The target is a DUF6385 domain-containing protein from Actinomycetes.

Target sequence: MRESHTAILERRNALDHDHLTEPFECAWASEATFYVYPTGPGPAVRLRAECSADGQRWVPHGADTEVAADGSGARLPLSHFDGWLRLRLSRSDDSATTVAYDVYLTLKE

Starting nanobody, numbered sequentially along the chain: QVQLQESGGGLVQAGGSLRLSCAASGTTSRIYVGGWYRQAPGKERELVASIDSRDNTYYADSVKGRFTISRDNAKNTVYLQMNSLKPEDTAVYYCAVLMPNEYVPGDYDFYWGQGTQVTVSS

Here is the predicted structure of the unmutated complex.
Amino acid sequence: MRESHTAILERRNALDHDHLTEPFECAWASEATFYVYPTGPGPAVRLRAECSADGQRWVPHGADTEVAADGSGARLPLSHFDGWLRLRLSRSDDSATTVAYDVYLTLKE
Amino acid sequence: QVQLQESGGGLVQAGGSLRLSCAASGTTSRIYVGGWYRQAPGKERELVASIDSRDNTYYADSVKGRFTISRDNAKNTVYLQMNSLKPEDTAVYYCAVLMPNEYVPGDYDFYWGQGTQVTVSS
């Protein structure tokens, strides 16, 4: 029987810069999905997954997507990871406005 | 409980101006981030402008130089000044605000206005 888990990683506002979610240990899982929901008005946010063997040194996973500037959320499914995952959230616009979002990580054995 | 009151929409000729207002009431909390979305018939909703509590602003490329977002914290209100209006600005405009939750410290709630029609005739 395959186990599944959902974690709330972030409830936050960003002012103007890249943000990294806290590392999450996921070595038991074979599938993962980040869900990002905007929780306030704001421009688009780029999402890039990173993985790590030791929870301290990180490399790009390769998976990325975008939360569109239309008030909707985004889903980033990924496989082929070990150890630890985190999500990098970044802006491509020039503004320093606050962007608010929630981040969930779902894991499946 | 929080209520948003939008006003200022209507019919205007191309080249004209309108000022949208969005006032939050029913709460002691102040707007932390305010913004305006719009949705034209057959199109996806898009963010037009946003402003945060430090007055940092964002504008969609399609409205830069023509629209100005502002706020009045004392009135708990966000404004959208729309100048040099074009027929393609015709849409329903929705106020959207993020506010601290009155009862749970560190928590925030996201509210949407009912929408106001802006029609720009040629």
């Amino acid at each position: 029987m395959r186990e599944s888990h959902t974690a709330i990683l972030e409830r936050r506002n960003a002012l103007d810069h890249d943000h990294l979610t806290e590392p999450f240990e996921c070595a038991w899982a074979s599938e993962a999905t980040f869900y990002v929901y905007p929780t306030g008005p704001g421009p688009a946010v780029r999402l890039r997954a990173e993985c790590s063997a030791d929870g301290q040194r990180w490399v790009p996973h390769g998976a990325d997507t975008e939360v569109a500037a239309d008030g909707s959320g985004a889903r980033l499914p990924l496989s082929h990871f070990d150890g630890w995952l985190r999500l990098r959230l970044s802006r491509s616009d020039d503004s320093a406005t606050t962007v608010a979002y929630d981040v969930y990580l779902t894991l499946k054995e | 409980q929080v209520q948003l009151q939008e006003s200022g929409g209507g019919l205007v000729q191309a080249g004209g101006s309108l000022r949208l207002s969005c006032a939050a009431s029913g709460t002691t909390s102040r707007i932390y981030v305010g913004g305006w979305y719009r949705q034209a018939p057959g199109k996806e909703r898009e963010l037009v402008a946003s402003i945060d509590s430090r007055d940092n602003t964002y504008y969609a490329d399609s409205v830069k130089g023509r629209f100005t977002i502002s706020r009045d914290n004392a009135k708990n209100t966000v404004y959208l000044q729309m100048n040099s209006l074009k027929p393609e600005d015709t849409a329903v405009y929705y106020c959207a605000v993020l506010m601290p939750n009155e009862y749970v410290p560190g928590d925030y709630d996201f509210y949407w206005g009912q929408g106001t029609q802006v029609t720009v005739s040629s």

All structures and outcomes here are computed, and no affinity is measured.

## Variant 1

Problem. The starting nanobody is the first template, meaning the best design so far. Its V33 (CDR1) touches target P41 and T98, and F110 (CDR3) covers target T39, G40 and P41. What consequence does V33N/F110M have for predicted binding?

Solution. It strengthens, and this becomes the template. N33 keeps only P41, while M110 retains all three contacts. Binder D52 and N56 gain hydrogen bonds to target T97, so the benefit may be indirect.

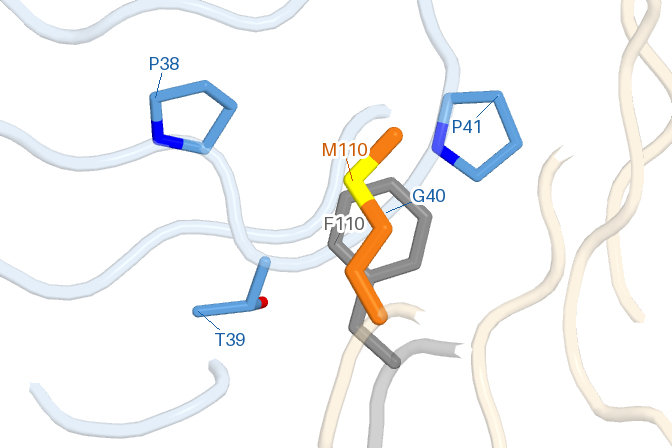
F110M beside target P38 to P41, with the old side chain gray, the new one orange and target residues blue. These views use one predicted model apiece and draw its polar contacts as dashes; a bond that most other predictions lack is treated as absent in the text.

## Variant 2

Problem. In CDR2, T57 grazes target S95 and T97, and Y58 rests against target P43, D93, S95 and T97. In CDR3, L98 meets target T39 and G40, and Y108 target R12. Is the predicted effect of T57S/Y58H/L98S/Y108D positive, negative or null?

Solution. Strongly negative, with no reliable placement on the target. Shrinking three large side chains probably removes too much packing surface.

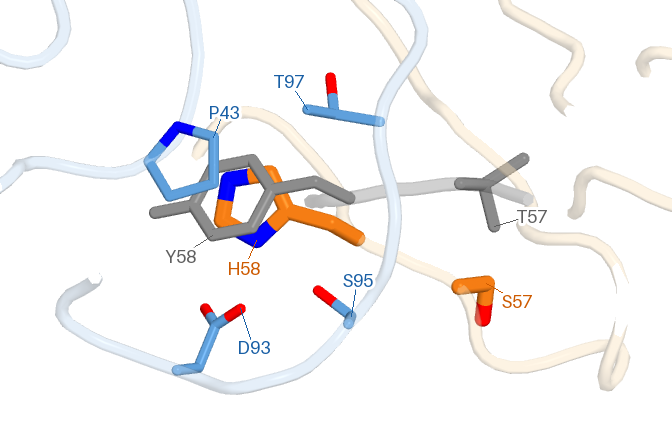
Y58H/T57S with target P43, D93, S95 and T97.

## Variant 3

Problem. Imagine only T57A/L98M, again altering the residues beside target S95/T97 and T39/G40. How would predicted affinity compare with the template's?

Solution. It is higher, and both edits carry forward. A57 remains peripheral, while M98 additionally reaches target A100, although binder N56 loses a hydrogen bond to target A96. Methionine's longer, flexible chain plausibly fits this patch better.

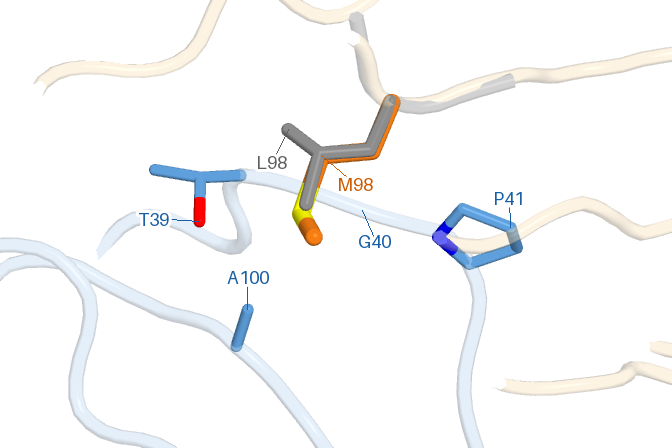
L98M with target T39, G40, P41 and A100.

## Variant 4

Problem. Binder R54 skims target T98, and binder A96 skims target P41. M98 and M110 both lie against target T39 and G40. Which direction does predicted binding move with R54L/A96I/M98T/M110V?

Solution. Sharply downward, leaving no trustworthy pose. Short, branched threonine and valine probably cannot match the methionines' reach, though the other edits may contribute.

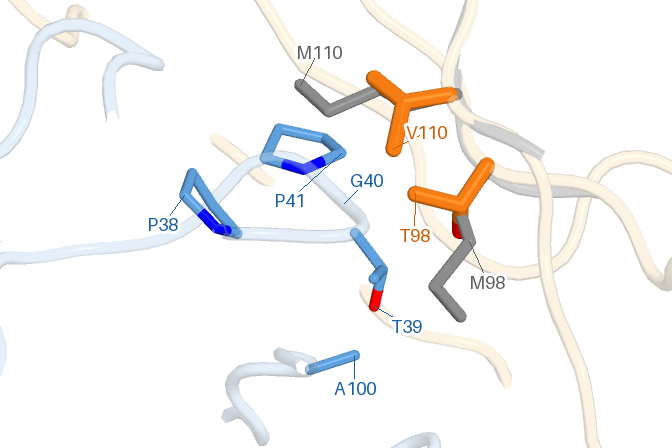
M98T/M110V laid onto the template's pose, with target P38 to P41 and A100.

## Variant 5

Problem. A57 lightly contacts target S95 and T97, and M110 spans target T39 to P41. Is A57T/M110F predicted to favour binding or disfavour it?

Solution. Neither, it seems, so the template stays. T57 remains marginal, F110 adds target P38, and binder Y37 gains a hydrogen bond to target G42. Either hydrophobic residue appears acceptable at 110 here, and the tie points to M98 as the useful part of variant 3.

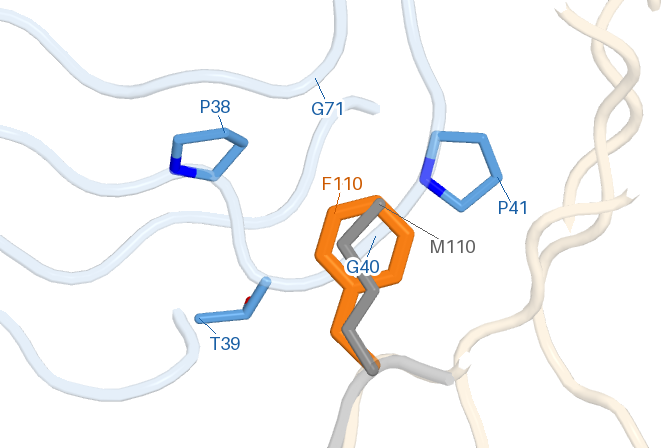
M110F with target P38 to P41 and G71.

## Variant 6

Problem. N33 contacts target P41, and Y108 leans on target R12. Is predicted binding worse or better with N33F/Y108W?

Solution. Much worse. The binder shifts, putting F33 against target E25 and W84, and W108 against target H5. A ring at 33 may be too bulky beside P41, but the tryptophan could also be responsible.

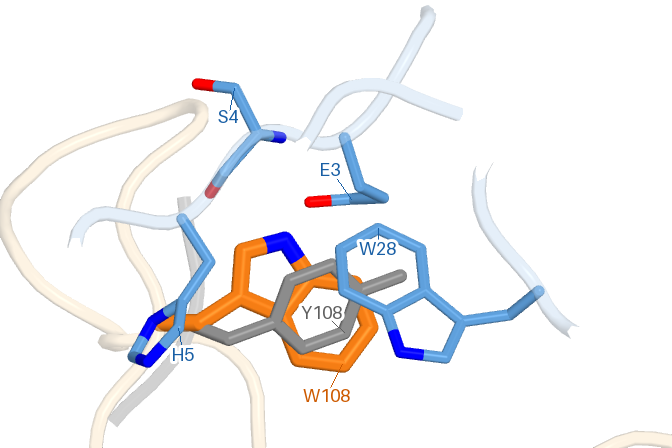
Y108W with the template laid onto the variant's pose, near target E3, S4, H5 and W28.

## Variant 7

Problem. N56 sits against target A96 and T97, with a backbone hydrogen bond to T97. D109 brushes target T39, while D55 and N101 have no lasting target contact. What does D55G/N56Y/N101S/D109T do to predicted binding?

Solution. It becomes stronger, and all four edits enter the template. Y56 keeps the same partners, the other three remain marginal, and binder M110 adds target P38 and G71. Tyrosine may cover the loop more fully, and shedding two negative charges may suit this acidic target, but neither effect is isolated.

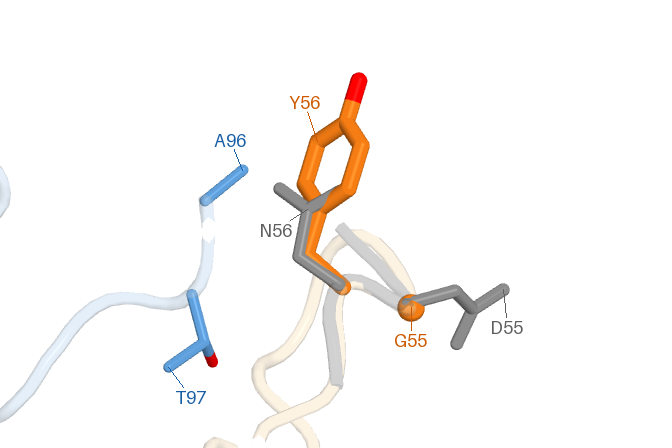
N56Y/D55G with target A96 and T97.

## Variant 8

Problem. N33, G34 and V97 all graze target P41, while Y58 rests on target P43, D93 and S95. Is the modelled effect of N33G/G34K/Y58S/V97P positive, negative or null?

Solution. Very negative, and no dependable complex emerges. Serine gives up the ring's broad surface, lysine may crowd P41, and proline may distort the base of CDR3. Any could suffice.

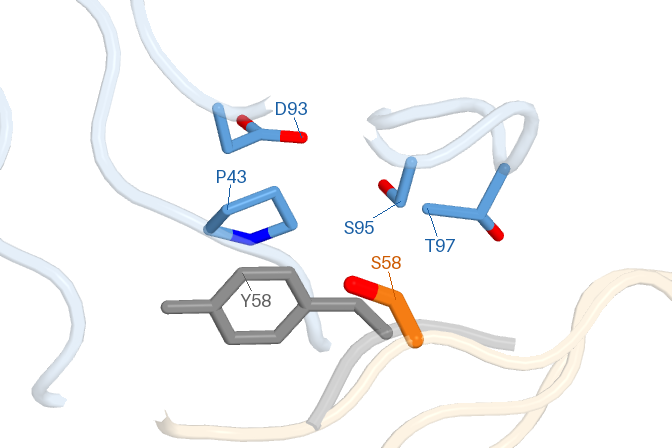
Y58S laid onto the template's pose, with target P43, D93, S95 and T97.

## Variant 9

Problem. D52 hydrogen-bonds to target T97 and T98, and Y56 lies along target A96 and T97. D107 forms a salt bridge with target R11, and Y108 touches target R12. With D52N/Y56N/D107E/Y108I, how would predicted affinity compare?

Solution. It is far lower, and the binder relocates. N52 and N56 lose steady contact, E107 only brushes target T6 and R11, and I108 pairs with the backbone of target I8. Aspartate may accept the threonines' hydrogen bonds better than asparagine, though four edits blur the cause.

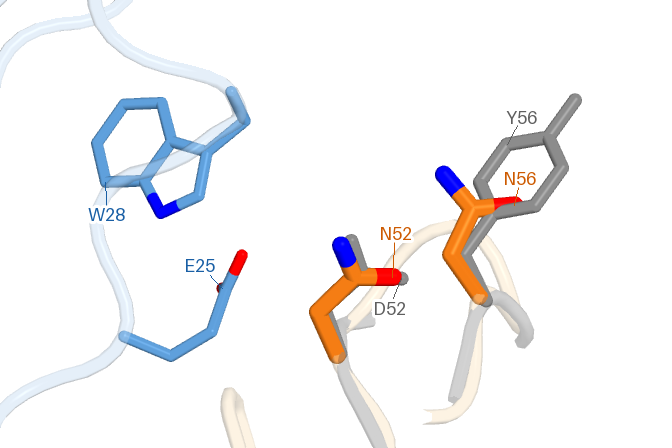
D52N/Y56N with the template laid onto the variant's pose, near target E25 and W28.

## Variant 10

Problem. Y56 and A57 border target T97, and M98 reaches target T39, G40 and A100. M110 covers target P38 to P41 and G71, with a backbone hydrogen bond to T39. Which way does predicted binding move with Y56N/A57T/M98L/M110W?

Solution. Steeply downward. N56 lacks the backbone bond to T97, and L98 misses A100. W110 spreads onto target A69 and D70, while framework L47 loses its hold on A69. The large ring may displace existing contacts as it makes new ones.

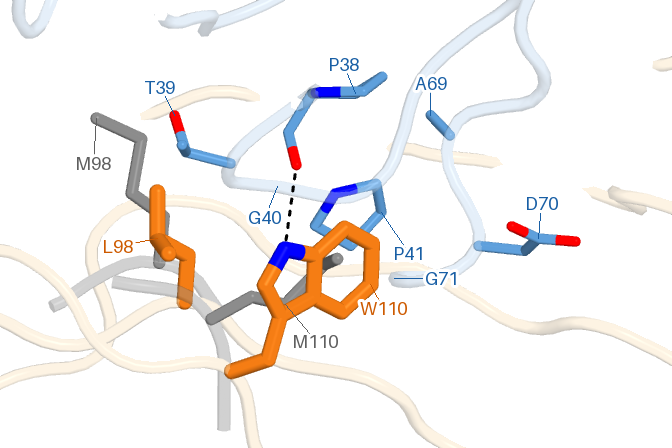
M110W/M98L with target P38 to P41, A69, D70 and G71.

## Variant 11

Problem. M98 and M110 share target T39 and G40, with M98 extending to A100 and M110 to P38, P41 and G71. Does the prediction favour or disfavour M98L/M110F?

Solution. It strongly disfavours it. L98 loses A100, F110 trades P38 and G71 for target D70, and framework R45 and L47 lose hydrogen bonds to target D70 and A69. Since F110 is tolerated in variant 5, suspicion falls on L98 or the combination.

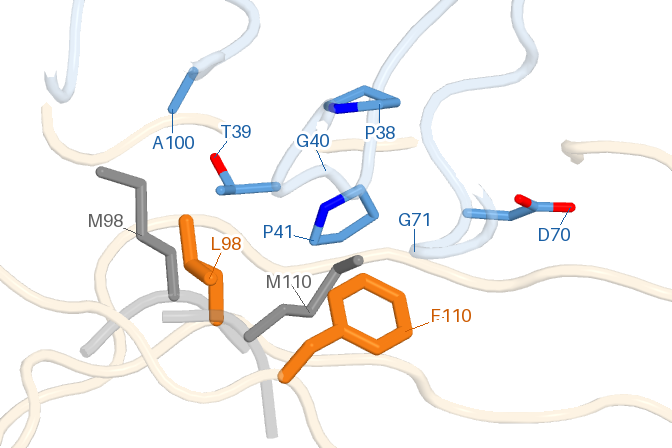
M110F/M98L with target P38 to P41, D70, G71 and A100.

## Variant 12

Problem. S50 touches target P41, and R54 hydrogen-bonds to the backbone of target A96. Binder A96 and G106 skim target P41 and R12, respectively. Is predicted binding worse or better with S50V/R54N/A96P/G106M?

Solution. Worse. V50 adds target G42 and P96 stays near P41, but N54 and M106 make no steady contact. Binder D52 and Y56 also lose hydrogen bonds to target T97 and T98, suggesting that CDR2's polar grip loosens.

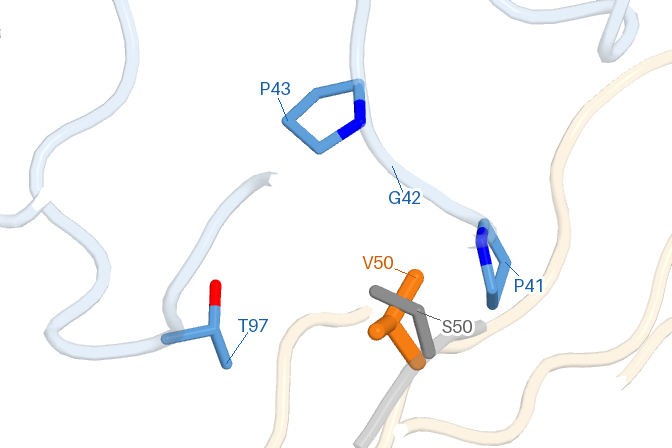
S50V with target P41, G42, P43 and T97.

## Variant 13

Problem. I51 has only a glancing contact with target T97, while D107 forms the salt bridge to target R11. What consequence does I51R/D107G have for predicted binding?

Solution. Essentially none, and the template stays. R51 remains peripheral, G107 merely brushes R11, and binder D52 gains a backbone hydrogen bond to T97. The salt bridge seems dispensable, unless that gain offsets its loss.

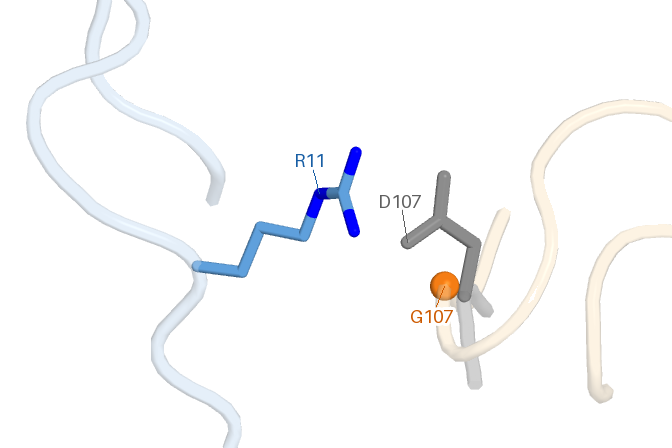
D107G with target R11.

## Variant 14

Problem. N33 lightly touches target P41, T98 and A100, beside M98 on target T39, G40 and A100. Is the computed effect of N33Y/M98L positive, negative or null?

Solution. Heavily negative, with no credible pose. Leucine at 98 allows docking in other variants, so crowding by the ring at 33 is a likely contributor, echoing variant 6.

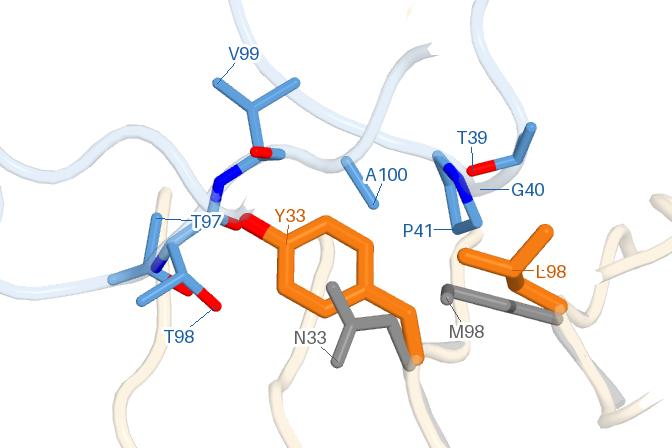
M98L/N33Y laid onto the template's pose, with target T39 to P41 and T97 to A100.

## Variant 15

Problem. R54 bonds to the backbone of target A96, while the binder's own A96 grazes target P41. How would a version with R54F/A96P compare in predicted affinity?

Solution. It is lower. F54 makes no lasting contact, P96 still grazes P41, and framework W112 loses target G71. Phenylalanine cannot donate arginine's hydrogen bond, but proline, shared with variant 12, may instead strain the base of CDR3.

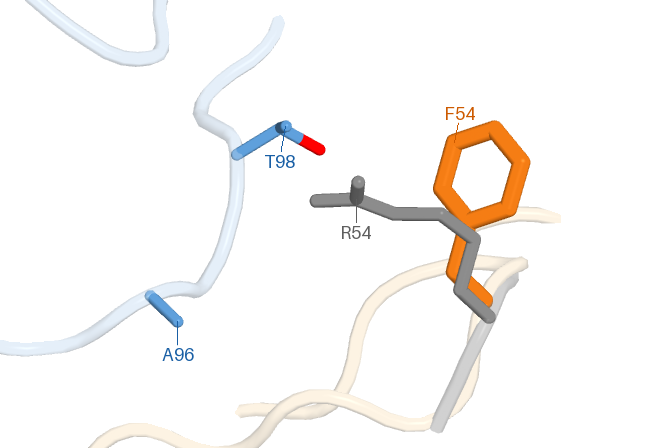
R54F with target A96 and T98.

## Variant 16

Problem. Y56 lies along target A96 and T97, and M98 against target T39, G40 and A100. Which direction does predicted binding take with Y56N/M98L?

Solution. Far downward. N56 keeps the same contacts, but L98 loses A100, binder M110 loses target P38 and G71, and W112 also loses G71. M98 may help seat its neighbours, although the missing tyrosine could matter too.

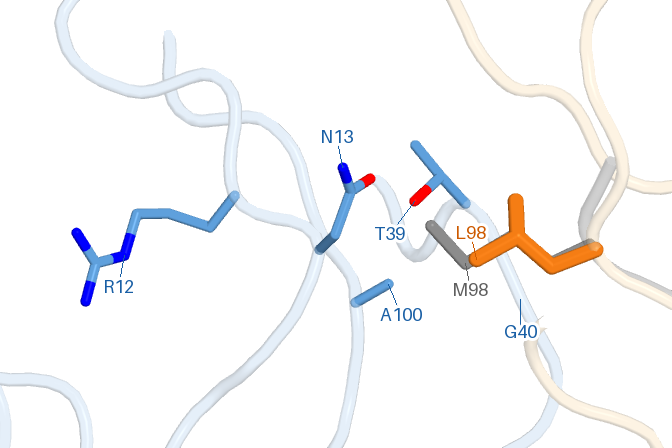
M98L with target R12, N13, T39, G40 and A100.

## What this target wants

The best design is variant 7, which also carries the edits of variants 1 and 3. Its predicted binding is far better than the start's, with a confidently modelled interface.

Final sequence: QVQLQESGGGLVQAGGSLRLSCAASGTTSRIYNGGWYRQAPGKERELVASIDSRGYAYYADSVKGRFTISRDNAKNTVYLQMNSLKPEDTAVYYCAVMMPSEYVPGDYTMYWGQGTQVTVSS

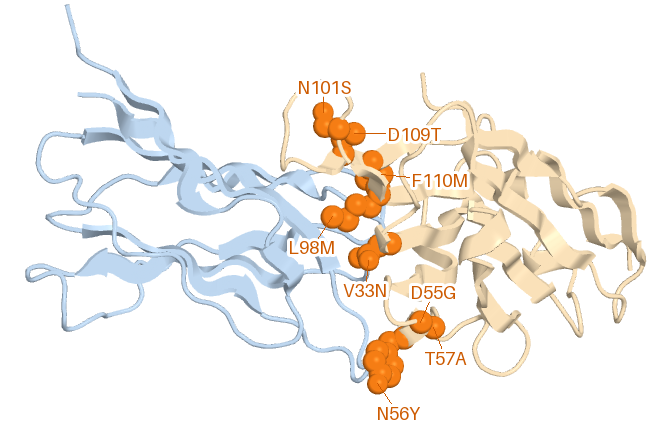
The final complex, with the target pale blue, the binder pale orange and side chains that differ from the start as orange spheres.

The predictions favour flexible hydrophobic side chains over target P38 to P41. Methionine at binder position 98, reaching target A100, has the best support: every variant replacing it falls sharply, though always alongside other edits. Position 110 suits methionine and can tolerate phenylalanine. Framework Y37, R45, L47 and W112, never edited, hold the target's A69 to G71 loop.

Along target D93 to T98, the predictions favour hydrogen bonding from binder D52 and R54, with tyrosine rings at 56 and 58. Binder position 57 and the salt bridge from D107 appear less important.

They disfavour variants with aromatic rings at binder position 33, short side chains at 98, tryptophan at 110, proline at 96 or 97, or replacements for Y108. Because these edits all come in combinations, each warning remains an inference.